The target is a PRTRC system ThiF family protein from Gammaproteobacteria. Its binding site combines an aromatic patch, formed by a β-strand and neighbouring helices, with a rim of polar and often acidic residues.

Target sequence: MKWKTPIEYLSQEVDVVLIGCGGTGSFVMGELSMLHDLLARLGHPGISVTAYDGSPVREANLGRQRFHAADLGLPKAQALVDAERCYNGFAWEAKADYDVGQGHFNRRRPTVYITAVDKPSFRAQFGSKFATLSKGNGLWIDAGNDNKTGQVVLGGAGLPTAYDLFAGQYEVMVDDLSKSCSSAEAVAKQDFGVNSTAARIVGQLMWNMFRHGGLDSHGAFFDVHRLSVDPIPIDEKVWSSFGYSPKTQ

The starting design is a helical minibinder of 69 residues: DDDDDDDRQEFRPLRKQLMAYMRQLIKLLKKIDDSDDDDDDELREQYEKYKRKYKKLYKAFRALAKKRN

Folding the sequences together gives this model.
């Protein structure tokens, strides 16, 4: 393994902070649900999820995000956590919008932060704070996508983050403030399966680090139209090609 | 001479191209690691070409960002 999972992630219950419960995030919750049960089979204490998204489930979300008609009007994080409690007995937590300025990075337990939001400004703020505040006590998985493609990057504990690899691109990008409330607009902007593919890669990275005790790749690019998943190897030459090391020097 | 003032559109195409170059650089590094010495020269030339394209595009992206600030 090019990177070994820190021992505290293999020996203790791991906190998972899921930020964004919309397109990708609702499918990530499904991955976390299965992962928690599988970790018990490994003799691992499992995960404890806190999900953040106070926006309500709307009709435009049905059939596109992992919600059902019974969820209409509920805050998205609460709808997902309620379902996990109802079906699986998990005592997970739901909260409103995540505030990057709060001390969420001061957890005493090993923590995986998962960002599944479509706002580059939020990613820039989170990435900047994560590098300063987490200091070896956290891992960060960022899942971003566009119409047909996306990427997932796990960083922290010696691995460069999405913020590091994309060289601050998020700091200068403008959020897309247009809102699509109709299924027709959502279909026009994004191919089916982009969100669930991103979520599947998040789940696989977590499984690999827990089950195999390490990683050889810490992310991937994917394209659902071409049916491709291209790994991001844990390799200093790869990181240097993106300007990571030369830019810091 | 006046380009579209929608900076969101300018950044989005540039970011997509940066990601495409990242994917290409990974693939070329893999081929170099897998190849014989004779094949290495051509592959390394292609790698350096894409690395220069990536760096040039990244500088253009950062210059556009400074105009916003």
């Amino acid at each position: 393994m090019k990177w070994k999972t820190p021992i505290e992630y293999l020996s203790q219950e791991v906190d998972v902070v899921l930020i964004g419960c919309g397109g990708t995030g609702s499918f990530v919750m499904g991955e976390l649900s299965m992962l928690h049960d599988l970790l018990a089979r490994l003799g691992h204490p499992g995960i404890s999820v806190t999900a953040y998204d106070g926006s309500p489930v709307r009709e435009a979300n049905l059939g596109r995000q992992r919600f059902h008609a019974a969820d209409l009007g509920l805050p998205k994080a609460q709808a997902l956590v309620d379902a996990e409690r109802c079906y699986n007995g998990f005592a997970w937590e739901a909260k409103a919008d995540y505030d990057v300025g709060q001390g969420h990075f001061n957890r005493r337990r090993p923590t995986v932060y998962i960002t599944a939001v479509d706002k580059p400004s939020f990613r820039a703020q989170f990435g900047s704070k994560f590098a300063t505040l987490s200091k070896g006590n956290g891992l960060w998985i960022d899942a971003g996508n566009d119409n047909k493609t996306g990427q997932v990057v796990l960083g922290g504990a010696g691995l460069p983050t999405a913020y590091d690899l994309f060289a601050g691109q998020y700091e200068v990008m403008v959020d897309d403030l247009s809102k699509s409330c109709s299924s027709a607009e959502a279909v026009a902007k994004q191919d089916f399966g982009v969100n669930s593919t991103a979520a599947r890669i998040v789940g696989q990275l977590m499984w690999n680090m827990f089950r195999h005790g390490g990683l050889d790749s810490h992310g991937a690019f994917f394209d659902v139209h071409r049916l491709s998943v291209d790994p991001i190897p844990i390799d200093e030459k790869v990181w240097s090609s993106f300007g990571y090391s030369p830019k810091t020097q | 001479d006046d380009d579209d003032d929608d900076d969101r559109q300018e950044f989005r195409p540039l970011r997509k191209q940066l990601m495409a170059y990242m994917r290409q650089l990974i693939k070329l590094l893999k081929k170099i690691d897998d190849s014989d010495d004779d094949d290495d020269d051509e592959l390394r030339e292609q790698y350096e070409k894409y690395k220069r394209k990536y760096k040039k595009l990244y500088k253009a992206f950062r210059a556009l960002a400074k105009k916003r600030n």

The binder's second helix lays M19, M22 and I26 across the patch formed by target F166, F221 and F242, while its R12 and K16 form salt bridges with target D176 and D146. The third helix adds contacts alongside. Each candidate is made from the running best, and its swaps are carried forward only if it improves on that design. All structures and effects on binding described here are computed estimates, not measurements.

The first candidate is F11Y/R68L. Binder F11 rests against target V172, and R68 has no steady contact. With F11Y/R68L, the predicted hold of the binder on the target is essentially unchanged. Y11 still meets V172 and L68 finds no lasting partner, which suggests that the added hydroxyl is accommodated without being useful. The starting design remains the running best.

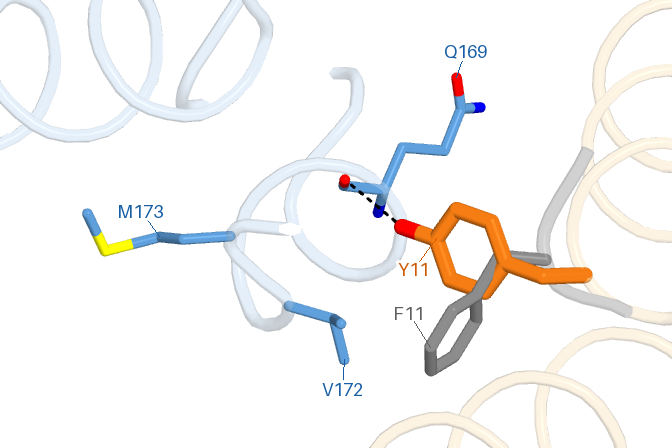
The F11Y swap, with the old side chain in gray, the new one in orange, and target Q169, V172 and M173 in blue. Only one of the repeated predictions is pictured each time, with dashes for its possible hydrogen bonds; some don't hold up in repeat predictions, and the text doesn't count them.

M22V/L25T alters the middle of the second helix, where M22 contacts target F166, F221 and F242, and L25 lies against target S241. Computed against the running best, the outcome is negative for binding. The candidate cannot be placed on the target with confidence, so its contacts are unknown. Valine may be too short to fill the aromatic patch, and both new residues are β-branched, which tends to destabilize a helix. The effects of the two swaps cannot be separated.

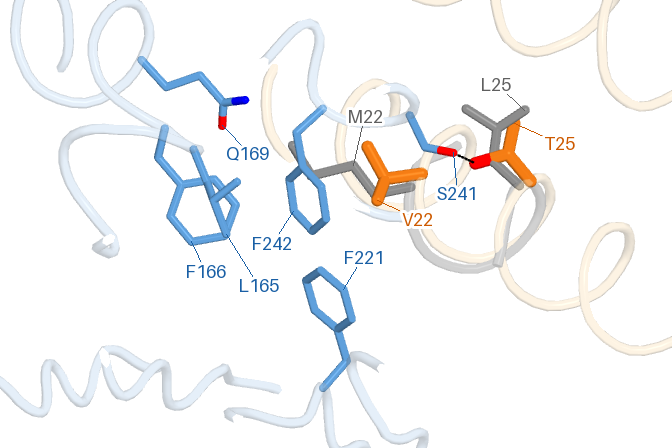
M22V/L25T beside target L165, F166, Q169, F221, S241 and F242.

Y58L replaces a third-helix tyrosine that leans on target A167. Predicted binding goes up with this swap, and the candidate becomes the running best. L58 only grazes target Q169, while elsewhere binder R12 gains a hydrogen bond to target N147. Since leucine itself makes so little contact, the benefit may come from removing a bulky ring and letting the helices settle differently.

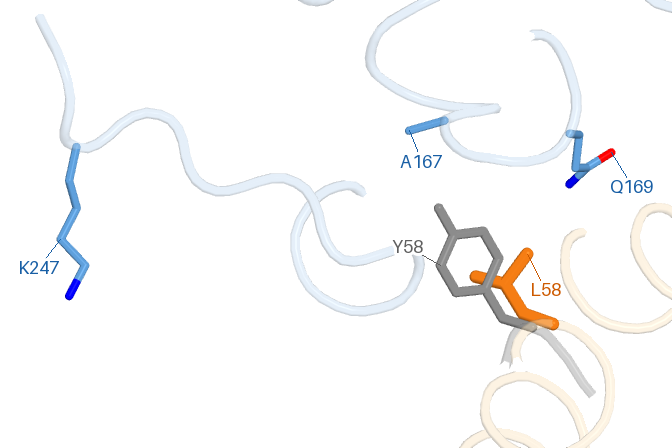
Y58L with target A167, Q169 and K247.

L18T/L29F changes two leucines of the second helix: L18 touches target Q169, and L29 touches target K237 and V238. With this pair, the binder ends up binding far worse in the prediction. T18 still meets Q169, and F29 adds target D235 to the leucine's partners, but binder I26 loses its contacts with target P233 and V238. The larger ring may prop this end of the helix away from the surface, although threonine could also weaken the helix itself.

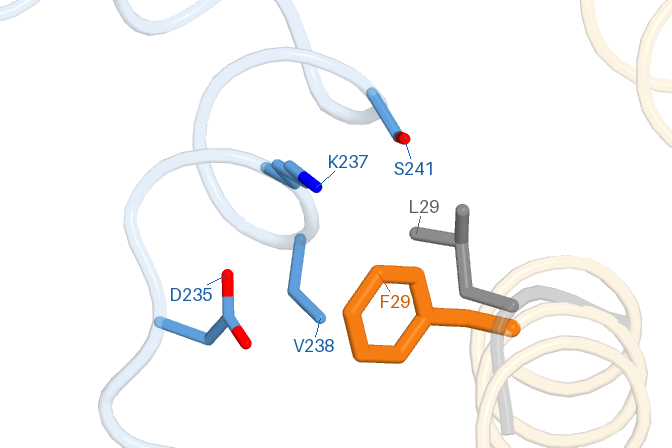
L29F with target D235, K237, V238 and S241.

In R23Q/I26Q, the residues replaced are R23, which lies against target F221, and I26, which sits among target F221, I232, P233, V238 and F242. One would expect this variant, compared with the running best, to bind the target far more weakly. No reliable bound arrangement emerges. A likely cause is the polar amide at position 26, which would be costly to bury in such a hydrophobic hollow, though R23Q may share the responsibility.

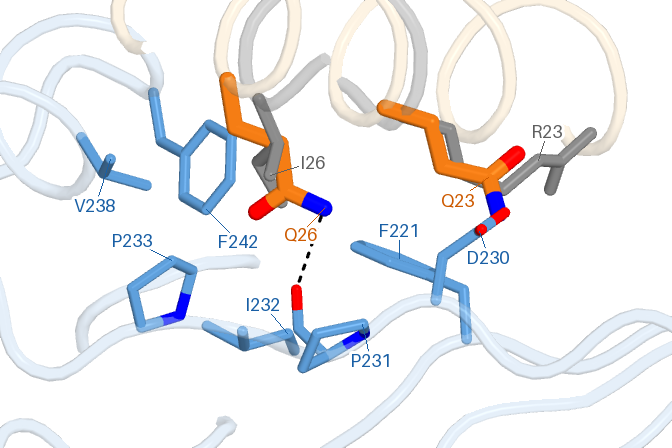
R23Q/I26Q with target F221, D230, P231, I232, P233, V238 and F242.

L58T returns to the binder leucine that just brushes target Q169. With this swap, the modelled hold on the target stays about the same. T58 has no steady contact, and the hydrogen bond from binder R12 to target N147 disappears. Neither that bond nor the leucine's own contact therefore seems to explain the earlier gain, which is more plausibly due to the absence of tyrosine. L58 is retained.

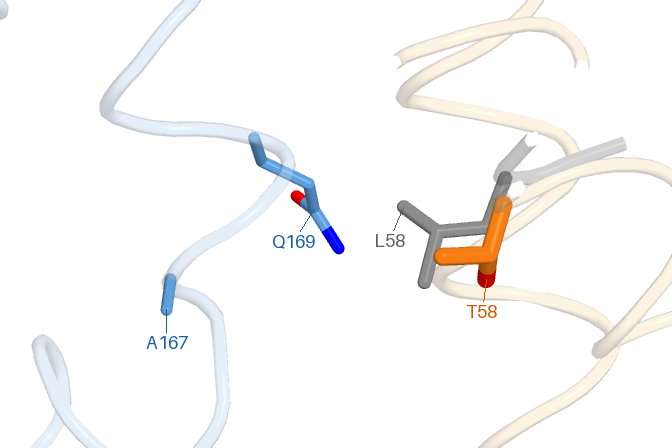
L58T near target A167 and Q169.

D4S/L58M pairs a swap at D4, a first-helix residue with no steady target contact, with another replacement of L58 at the edge of target Q169. Against the running best, the computed outcome is flat for binding. S4 remains uninvolved, M58 touches target G168, and the bond between binder R12 and target N147 is again lost at no evident cost. Position 58 appears to accept several nonaromatic side chains, and neither swap is kept.

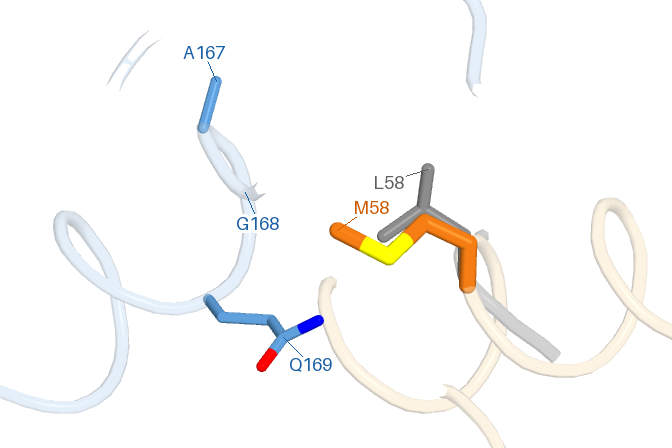
L58M near target A167, G168 and Q169.

K27R exchanges one basic residue for another where the binder forms a salt bridge with target D230. What happens to predicted binding is that it stays put. R27 preserves the bridge and also lies against D230, while binder I26 loses contact with target P233. The two side chains probably do much the same electrostatic job, and K27 stays.

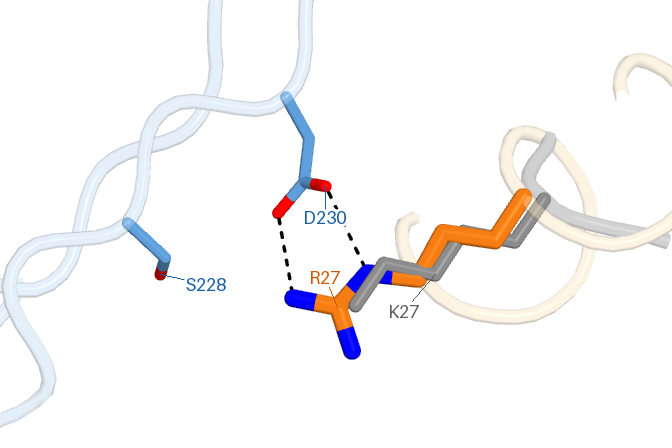
K27R with target S228 and D230.

R23H/I26V revisits R23, against target F221, and I26, in the hollow lined by target F221, I232, P233, V238 and F242. As for this pair, the binder is predicted to end up binding far better, and both swaps enter the running best. H23 contacts target F221, F222 and D230 and forms a hydrogen bond with D230. The smaller V26 keeps only F221 and F242.

The gain comes despite the loss of binder M19's contact with F221, binder K27's salt bridge with D230, and binder Y47's hydrogen bond to target S241. Histidine plausibly suits this strand because it offers a flat ring to the phenylalanines and a polar nitrogen to the aspartate. Valine may allow a closer approach while remaining hydrophobic, but neither swap is tested alone.

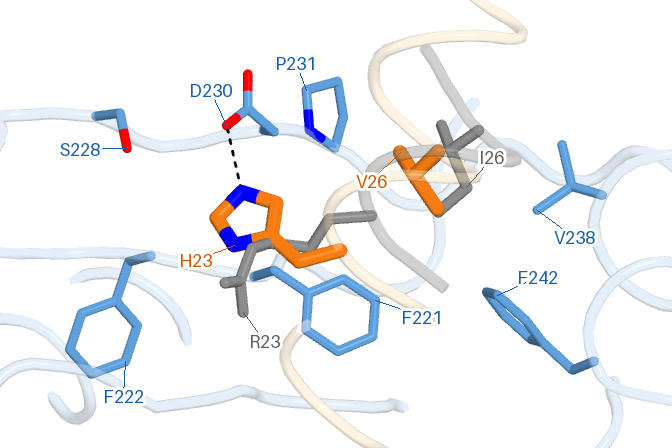
R23H/I26V with target F221, F222, S228, D230, P231, V238 and F242.

L25M/K30N changes L25, which touches target S241, and K30, which has no steady partner. One would expect this variant to bind the target more tightly than the running best, which it therefore replaces. M25 stays against S241, while N30 forms a hydrogen bond to the backbone of target P231 and rests on P233.

Farther away, binder R15 gains a salt bridge with target D176, binder R62 a hydrogen bond to the backbone of target G168, and binder A65 a contact with target V174. Binder L29 and Y54 lose their respective contacts with target K237 and F242. The short amide at position 30 may supply an anchor that lysine did not, although M25 and the wider adjustment could also contribute.

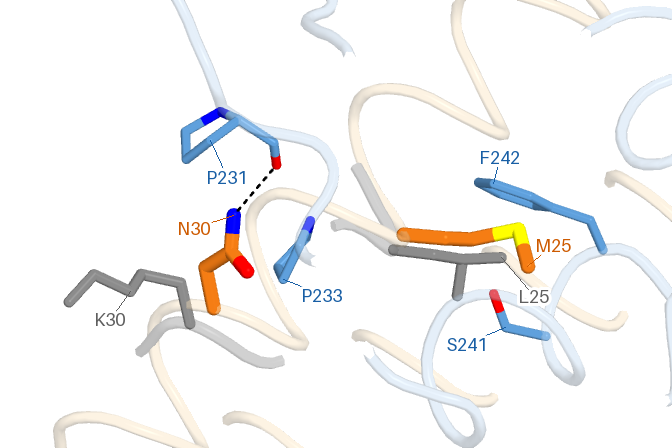
L25M/K30N with target P231, P233, S241 and F242.

K16M/H23N replaces K16, which lies against target D146, and the histidine that engages target F221, F222 and D230. With these swaps, the predicted hold on the target loosens greatly. M16 still touches D146, but N23 retains only F221 and makes no hydrogen bond to D230. The return of the salt bridge between binder K27 and D230 does not compensate. This supports a role for the histidine ring, although removing a positive charge beside D146 may also be costly.

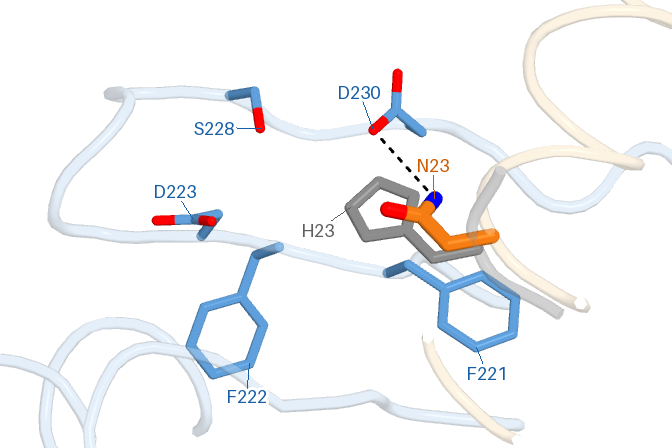
H23N with target F221, F222, D223, S228 and D230.

R12E/K27Y alters two basic residues of the binder. In the running best, R12 forms a salt bridge with target D146, a hydrogen bond to N147 and a backbone hydrogen bond to D176, while K27 touches target D230. The computed comparison comes out negative for binding. E12 has no steady contact, Y27 still lies against D230, and the binder shifts on the target, with its F11 losing target V174 and D176. Repulsion between the new glutamate and the nearby aspartates is a reasonable explanation, though the tyrosine's share is unresolved.

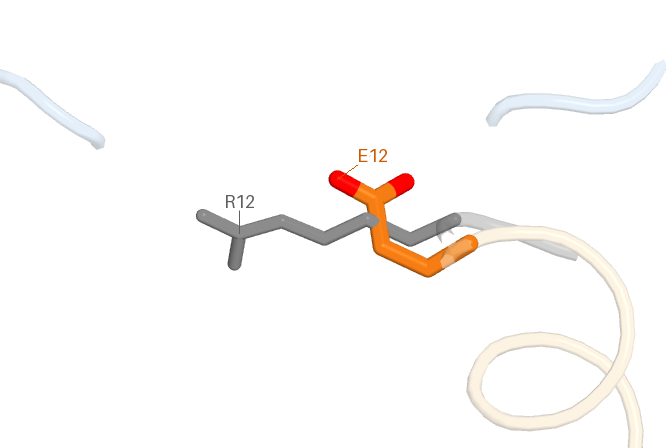
R12E, with the old binder overlaid on the new arrangement and no target residue near enough to be drawn.

F61Y adds a hydroxyl to a third-helix ring that contacts target Q169 and V174. Modelled binding stays about where it was. Y61 touches Q169 and V172, binder Y47 regains its hydrogen bond to target S241, and binder M25 loses contact with that serine. These small exchanges appear to balance, and F61 is retained.

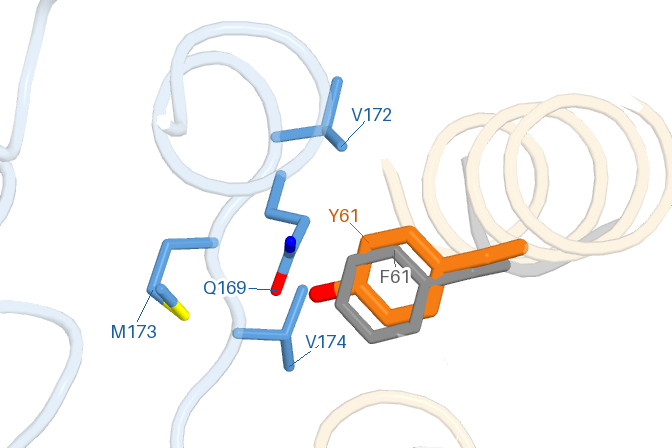
F61Y with target Q169, V172, M173 and V174.

L18I/N30D changes L18, against target Q169, and N30, which bonds to the backbone of target P231 and touches P233. As for these swaps, the binder ends up with far worse predicted binding. I18 keeps its contact, but D30 has no steady partner, and binder F11, R12 and R15 lose backbone-mediated hydrogen bonds with the target loop at V174 and D176. Unlike asparagine, a charged aspartate side chain cannot donate a hydrogen bond to a backbone carbonyl, and it may be repelled by this acidic surface. The β-branched isoleucine could also matter, as threonine may have at the same position.

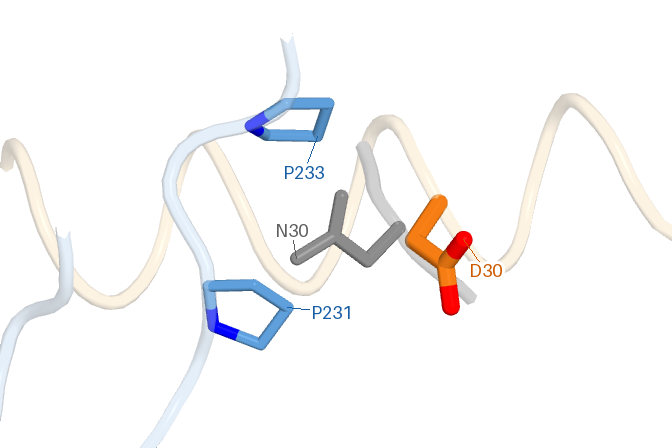
N30D with target P231 and P233.

F11M/R68K affects two binder residues facing that loop. F11 contacts target V174 and makes a backbone hydrogen bond to D176, while R68 now lies along target V174 and L177. Compared with the running best, this variant would be expected to bind more weakly. M11 touches target V172 instead, K68 only skims D175, and binder R12 and R15 lose their respective hydrogen bond and salt bridge to D176. The broad phenyl and guanidinium groups may help seat the loop. The earlier tolerance of F11Y/R68L is compatible with this, since that candidate kept a ring and R68 was not yet engaged.

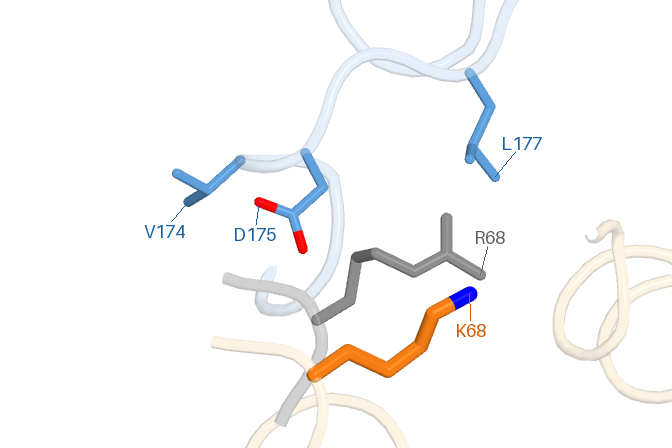
R68K with target V174, D175 and L177.

R15Q replaces a binder arginine that touches target P120, bonds to the backbone of V174 and forms a salt bridge with D176. With R15Q, the computed hold of the binder on the target loosens. Q15 contacts only target M173, and binder F11 and R12 lose their backbone hydrogen bonds to D176. New salt bridges from binder R12 to target D176 and from binder K16 to target D146 do not make up the difference. Because this swap stands alone, it points directly to R15, whose reach and charge probably organize the contacts with the loop.

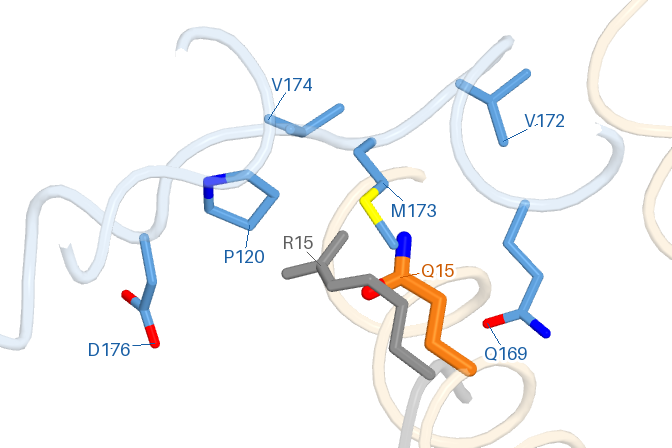
R15Q with target P120, Q169, V172, M173, V174 and D176.

The best design overall carries R23H/L25M/I26V/K30N/Y58L. Its interface is modelled with confidence, and it is predicted to bind far better than the starting design.

Final sequence: DDDDDDDRQEFRPLRKQLMAYMHQMVKLLNKIDDSDDDDDDELREQYEKYKRKYKKLLKAFRALAKKRN

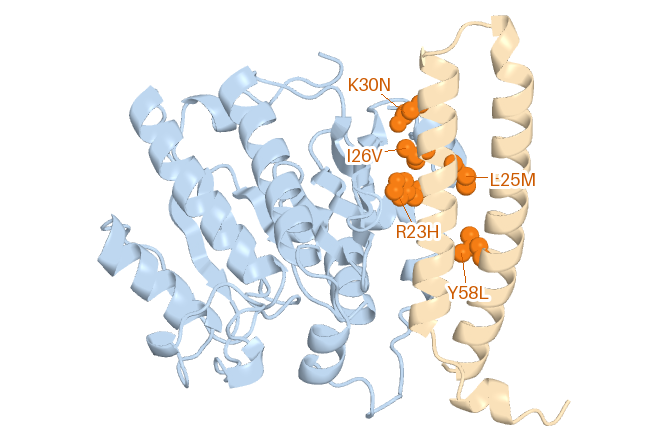
The whole final complex, with the target in pale blue, the binder in pale orange, and the side chains that differ from the start as orange spheres.

The predictions favor a binder whose central helix presents hydrophobic side chains, here M19, M22 and V26, to target F166, F221 and F242. Beside this core they favor compact hydrogen-bonding residues: histidine at binder position 23, against target F221, F222 and D230, and asparagine at position 30, against the backbone of target P231. The evidence for both comes from paired swaps. Toward the acidic loops around target D146 and D176, they favor arginine at binder position 15 and probably at 12, with F11 and R68 apparently supporting the loop at target V174. Binder position 58 does better with leucine than with tyrosine and also accepts threonine or methionine, while positions 27 and 61 tolerate conservative swaps.

The changes to avoid in the binder are those that accompany weaker predicted binding: negative charge at 12 or 30, a polar residue at 26, an amide at 15 or 23, a bulky ring at 29, and β-branched residues at 18, 22 or 25. Of these, only the cost of R15Q is shown in isolation.